Mutating a minibinder against a bacterial CASTOR ACT domain-containing protein

The target is a bacterial CASTOR ACT domain-containing protein, with the sequence: MPLMNEISPALRKTINSSPFVLHPQRYTILQVQKCSNPQPHFLVTHEAEEVTVITTEKQRGLLQSDILQEQAWFQLIEFKMSTPFETPGFLAAIASKLASRHLNILLVSTFSKDWLLLKEENLEAGLSGLHELGFQAVSS

The starting minibinder, our first baseline, is: SPFSVPDKRIEIRRGGSVRISLDPAGNVQAIVNLSQAKTDEEAVAHVRRVLRRFAVDPDTVEIVVVS

Predicted starting complex, target first:
């Protein structure tokens, strides 16, 4: 039975050409009553029963009176995808490595990029896992 | 894939996002931003693409567009 998480040549090439940026800000994940101005925030989602916002410590203050629940604090990692964006198993490789280190993770897939949120206490272990996979860090 | 969608079902809306759990304990989650999809078909295609990036066969998951 083939191993589902083996790294194919195409996946290896994608990893080697997809360096990551560690963003310096602390991020929080909020459930809010409303968010009328989405622009300062990394992500605003309008789900059927709730509004979720992912934003920086600095921008959190704009929502403070509307916060219903909060999970803080996280570090945001941006994968600087070159090509191909659609490589099968890209997220599985990241998730499997970090899960083997017992790290809770949130992955975000936007139109053309993938992003990873790690709890700040897990950052060192997470970065070690990404480097072990072959990802290289770059400056933003 | 070591990942699977609990209940093998995802409900989505265009113009929003969907949170997907990729393991039963919820330790691996993904948010898929659907705000740029112009049709329900584009939104479904984007979710299917993300599932493939997790090495989950999209045909094993029921994706339902809700109002």
């Amino acid at each position: 039975m083939p191993l589902m998480n083996e790294i194919s040549p195409a996946l290896r090439k994608t990893i080697n050409s997809s360096p990551f940026v560690l963003h310096p800000q602390r991020y929080t994940i909020l459930q809010v009553q409303k968010c009328s101005n989405p622009q300062p925030h990394f992500l605003v989602t309008h789900e059927a029963e709730e509004v979720t916002v992912i934003t920086t410590e600095k921008q959190r203050g704009l929502l403070q009176s509307d916060i219903l629940q909060e999970q803080a604090w996280f570090q945001l990692i941006e994968f600087k995808m070159s090509t191909p964006f659609e490589t099968p198993g890209f997220l599985a490789a990241i998730a499997s490595k970090l899960a083997s280190r017992h790290l809770n993770i949130l992955l975000v897939s936007t139109f053309s990029k993938d992003w990873l949120l790690l709890k700040e206490e897990n950052l060192e272990a997470g970065l070690s896992g990404l480097h072990e996979l072959g990802f290289q860090a770059v400056s933003s | 894939s070591p990942f699977s969608v609990p209940d093998k079902r995802i409900e989505i809306r265009r113009g929003g996002s969907v949170r997907i759990s990729l393991d039963p304990a919820g330790n691996v989650q993904a948010i898929v931003n659907l705000s740029q999809a112009k049709t329900d078909e584009e939104a479904v295609a984007h979710v299917r693409r993300v599932l493939r990036r997790f090495a989950v066969d999209p045909d094993t998951v029921e994706i339902v567009v809700v109002s």

All structures and binding outcomes here are computed predictions, not laboratory measurements.

Does mutating the binder's isoleucine 31 to tryptophan weaken or strengthen its grip? It greatly weakens the predicted grip. Ile31, on the binder's third strand, rests against the target's Leu43 and Leu106, while its backbone hydrogen-bonds to Leu107 and Ser109. The mutant cannot be placed reliably, which suggests that tryptophan is too bulky for strands paired this closely.

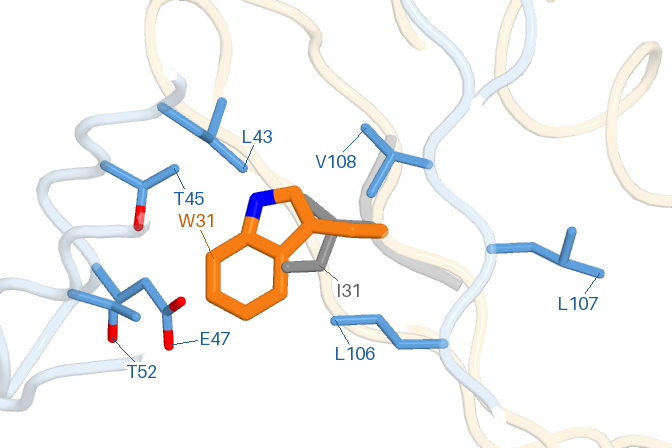
Isoleucine 31 to tryptophan near the target's Leu43 and Leu106, with the old side chain gray, the new one orange and target residues blue. Here and below, any dashes link polar atoms that lie close in one sampled model; the description keeps to bonds found in a majority of the models.

Does binding survive valine 28 to arginine intact? No, predicted binding falls sharply. Val28, earlier on the same strand, touches the target's Ile105. With arginine, no credible complex emerges; a long, charged side chain probably suits this greasy surface poorly.

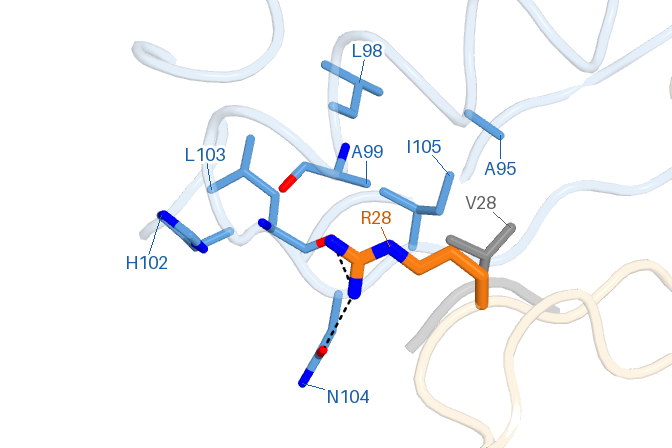
Valine 28 to arginine near the target's Ala95, Ala99 and Ile105.

Is it true that alanine 30 to lysine would leave binding unaffected? No, it is expected to drop steeply. Ala30, also on the third strand, lies against the target's Leu107. The lysine mutant has no dependable placement, perhaps because it forces both length and charge into a tight, nonpolar space.

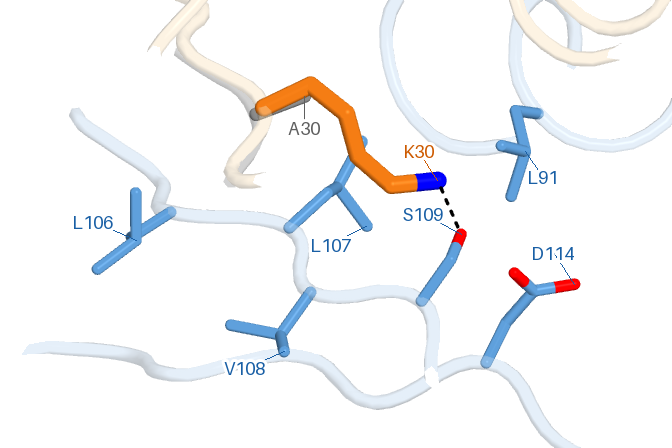
Alanine 30 to lysine near the target's Leu91, Leu107 and Asp114.

Does alanine 30 to valine loosen or tighten the hold? It tightens the predicted hold, and this mutant becomes the baseline. Valine keeps the contact with the target's Leu107, and the binder's His46 now meets the target's Phe111. Valine favors strands and adds a little nonpolar bulk, which plausibly makes a snugger fit.

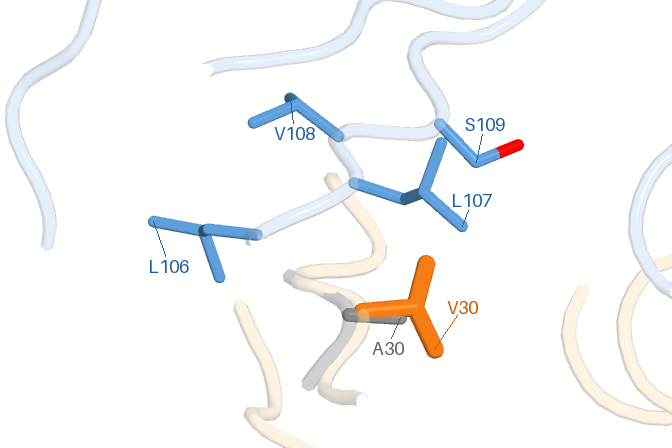
Alanine 30 to valine beside the target's Leu107 and Ser109.

Does binding withstand valine 28 to proline together with isoleucine 31 to valine? No, it is predicted to weaken greatly. Pro28 touches the target's Ala95 as well as Ile105, and Val31 trades the target's Leu106 for Val108. The binder's Asn27 gains a hydrogen bond to the target's Asn104, but both it and Gln29 lose their backbone bonds to Ile105. Proline may distort the strand, though the two mutations' effects cannot be separated.

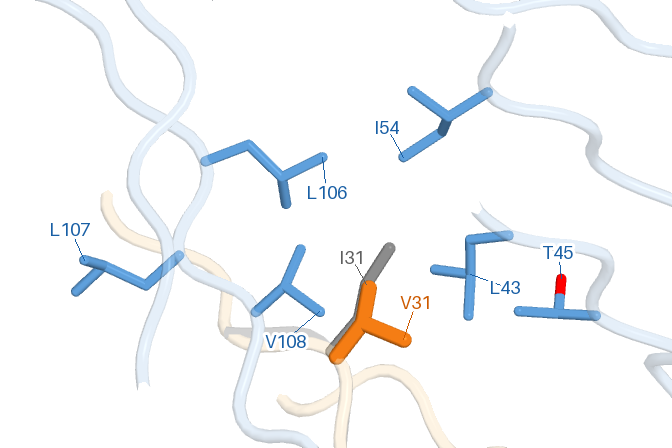
Isoleucine 31 to valine near the target's Leu43, Leu106 and Val108.

Would valine 28 to phenylalanine, combined with valine 50 to histidine, leave binding as it is? No, computed binding drops sharply. In the baseline, Val28 meets the target's Ile105, while Val50, on the binder's first helix, grazes the target's Leu91 and Ser109. The mutant yields no trustworthy complex. Either ring could crowd the interface, so neither takes the blame alone.

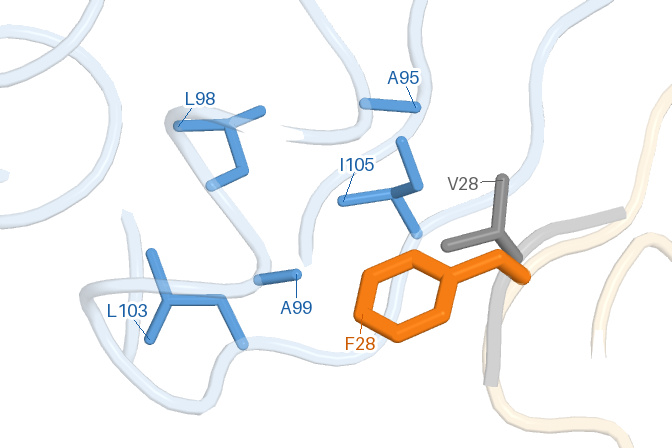
Valine 28 to phenylalanine near the target's Ala95, Leu98 and Ile105.

Does arginine 53 to isoleucine weaken or strengthen the grip? It weakens the modelled grip severely. Arg53, on the first helix, lies against the target's Phe90 and Leu91, forms a salt bridge with Asp114, and makes backbone hydrogen bonds to the stretch from Gly89 to Ala92. The mutant finds no convincing placement. Isoleucine has neither the reach nor the charge for that salt bridge, so an anchor is probably lost.

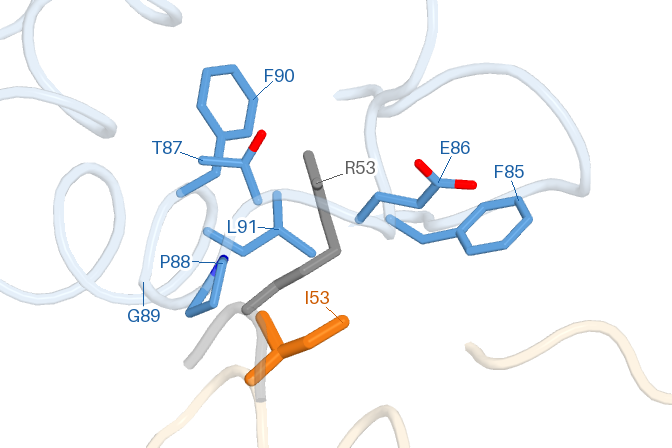
Arginine 53 to isoleucine beside the target's Phe85, Phe90 and Leu91.

Does binding survive glutamine 29 to glutamate along with valine 56 to isoleucine? Yes, and it is predicted to improve greatly, so both mutations enter the baseline. Glu29 keeps the glutamine's backbone hydrogen bonds to the target's Ile105 and Leu107. Position 56, in a loop, has no lasting target contact before or after. The contacts do not explain the gain, and neither mutation can be credited individually.

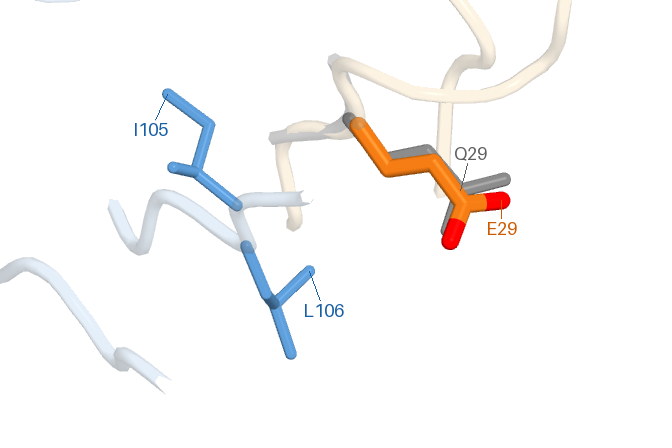
Glutamine 29 to glutamate beside the target's Ile105 and Leu106.

Is it true that arginine 52 to phenylalanine would leave binding unaffected? Yes, predicted binding is essentially the same, and the baseline stands. This helix position keeps its backbone hydrogen bond to the target's Gly89, which needs no particular side chain. The ring adds contacts with the target's Glu86 and Pro88, apparently to little net effect.

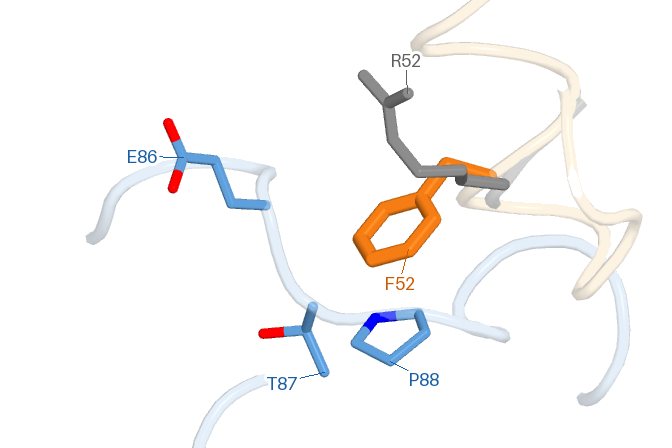
Arginine 52 to phenylalanine beside the target's Glu86, Thr87 and Pro88.

Does asparagine 27 to aspartate loosen or tighten the hold? Neither, the computed hold hardly changes, so Asn27 stays. In the loop leading into the third strand, aspartate gives up contact with the target's Asn104 but retains the backbone hydrogen bond to Ile105. That bond may be this position's main contribution.

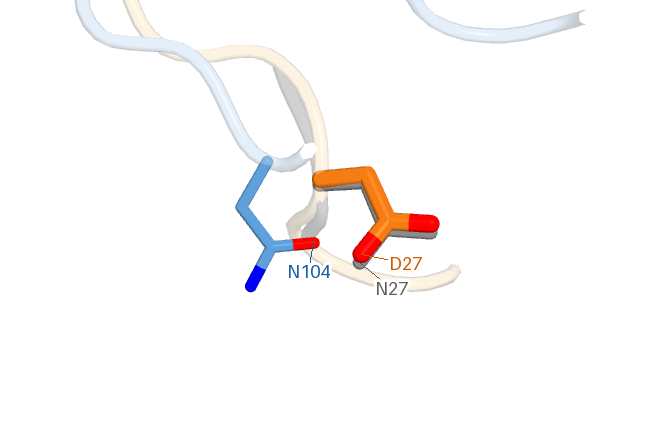
Asparagine 27 to aspartate next to the target's Asn104.

Does binding come through valine 30 to phenylalanine intact? No, the prediction is much weaker. The ring still touches the target's Leu107, but the binder's His46 loses the target's Phe111. Taken with alanine, lysine and valine, this suggests a space with room for a small branched side chain and little more.

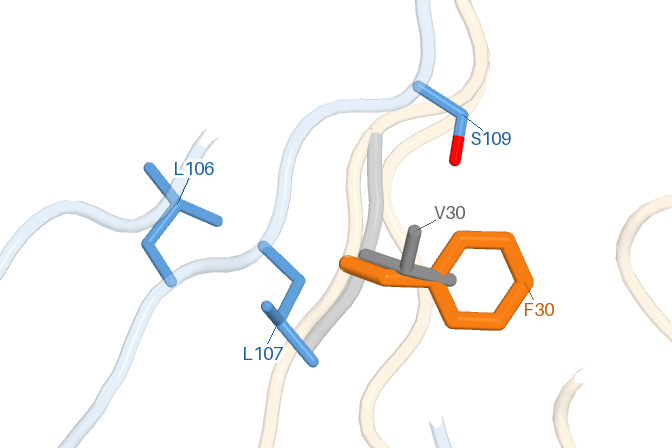
Valine 30 to phenylalanine near the target's Leu107 and Ser109.

Would phenylalanine 54 to aspartate leave binding untouched? No, it is expected to fall steeply. Phe54, on the first helix, nestles against the target's Leu91 and Leu107. Aspartate reaches only Leu91, and the binder's His46 again parts from the target's Phe111. Placing a charge against leucines likely costs hydration with little in return.

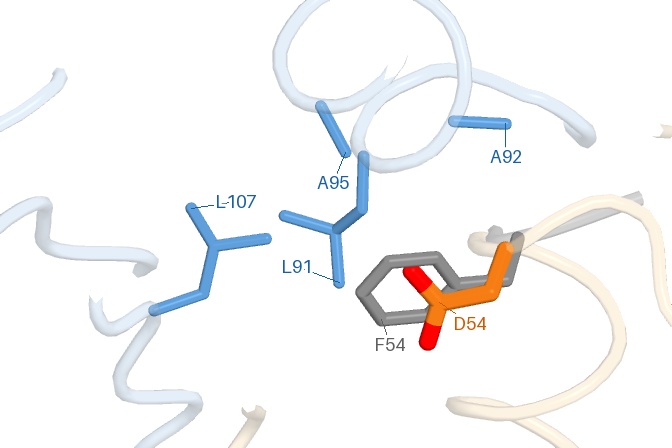
Phenylalanine 54 to aspartate near the target's Leu91, Ala95 and Leu107.

Does glutamate 29 to phenylalanine weaken or strengthen the grip? It weakens the predicted grip greatly. The backbone hydrogen bonds to the target's Ile105 and Leu107 persist, so the contacts leave the loss unexplained. The position may prefer a polar side chain, as both glutamine and glutamate are.

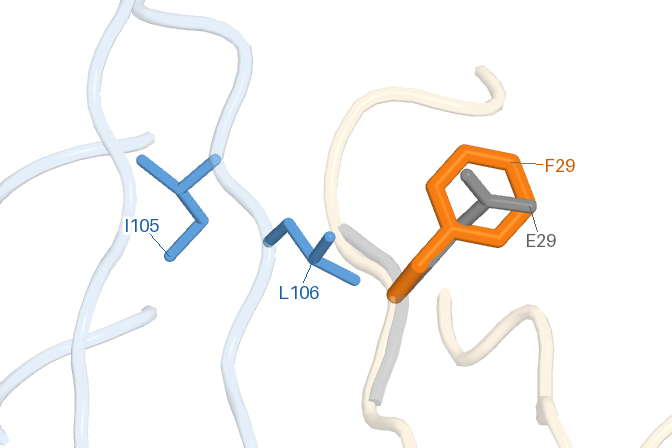
Glutamate 29 to phenylalanine beside the target's Ile105 and Leu106.

Does binding survive alanine 37 to glycine intact? No, modelled binding weakens. Ala37, in a loop, brushes the target's Phe111, whereas glycine makes no steady contact. The binder's Gln36 and His46 lose Phe111 too, although His46 gains a hydrogen bond to the target's Ser109 and a contact with Thr110. Glycine's flexibility may loosen the loop.

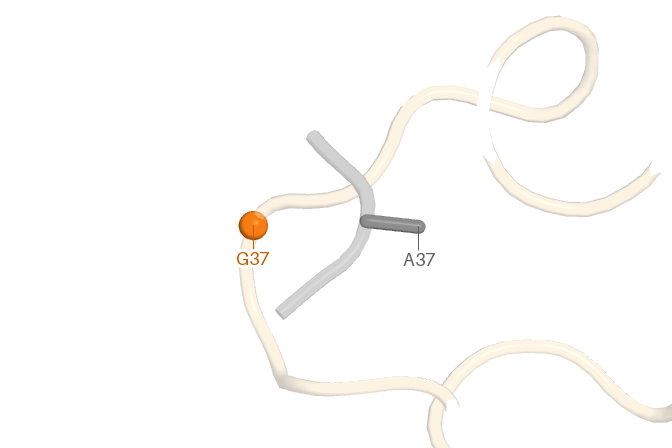
Alanine 37 to glycine, with the old binder laid onto the new pose and no target residue close enough to draw.

Is it true that asparagine 33 to valine would leave binding unaffected? No, it is predicted to rise, and this mutant becomes the baseline. Like asparagine, valine touches the target's Leu43 and Thr110 and forms a backbone hydrogen bond with Ser109, but it also leans against Ser109. The binder's Ser17 and His46 gain hydrogen bonds to the target's Thr45 and Ser109 backbone, respectively. Valine probably steadies the third strand and suits the neighboring leucine better.

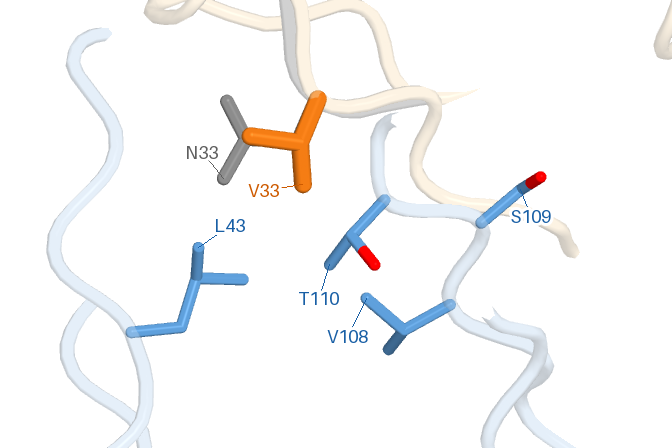
Asparagine 33 to valine beside the target's Leu43, Ser109 and Thr110.

Does phenylalanine 54 to leucine loosen or tighten the hold? Neither, the expected hold is about the same, and Phe54 stays. Leucine keeps the target's Leu91 but loses Leu107, while the binder's Val28 slips away from the target's Ala95. Aspartate also lost Leu107 yet fared far worse, so nonpolar character seems to matter more than that contact.

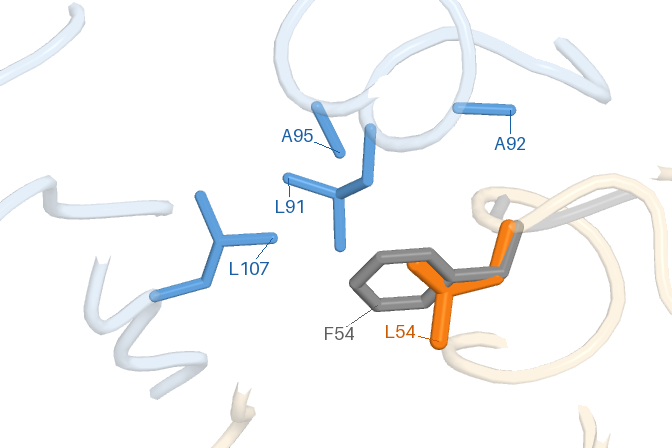
Phenylalanine 54 to leucine near the target's Leu91, Ala95 and Leu107.

The best design overall carries Glu29, Val30, Val33 and Ile56. Its modelled interface is confident, and it is predicted to bind far better than the starting design. Its sequence is: SPFSVPDKRIEIRRGGSVRISLDPAGNVEVIVVLSQAKTDEEAVAHVRRVLRRFAIDPDTVEIVVVS

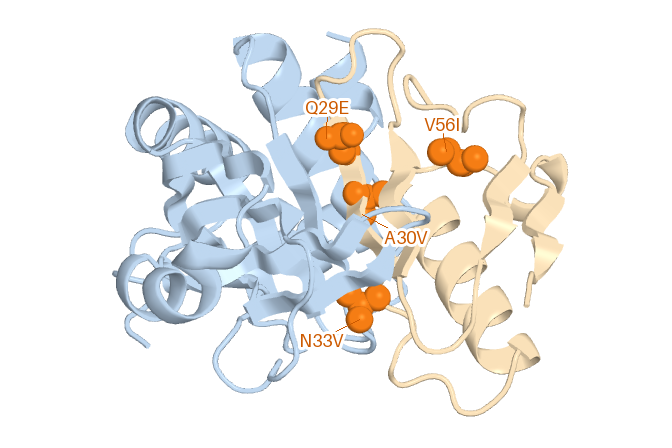
The whole final complex, with the target pale blue, the binder pale orange and the side chains that differ from the start as orange spheres.

For this target, the predictions favor a binder that pairs its backbone, from positions 27 to 33, with the target's Ile105 to Ser109. That strand does best with compact nonpolar side chains: valine at 28, 30 and 33, and isoleucine at 31. Glutamate at 29 is favored in company with isoleucine at 56.

On the binder's helix, the predictions favor Arg53 reaching the target's Asp114, and phenylalanine or leucine at 54 against the target's Leu91. Ala37 is worth keeping, probably to hold the binder's Gln36 and His46 against the target's Phe111. Positions 27 and 52 look more forgiving. The changes to avoid are charges at 28, 30 or 54, aromatic rings at 29, 30 or 31, glycine at 37, the loss of Arg53 and, less certainly, proline in the pairing strand.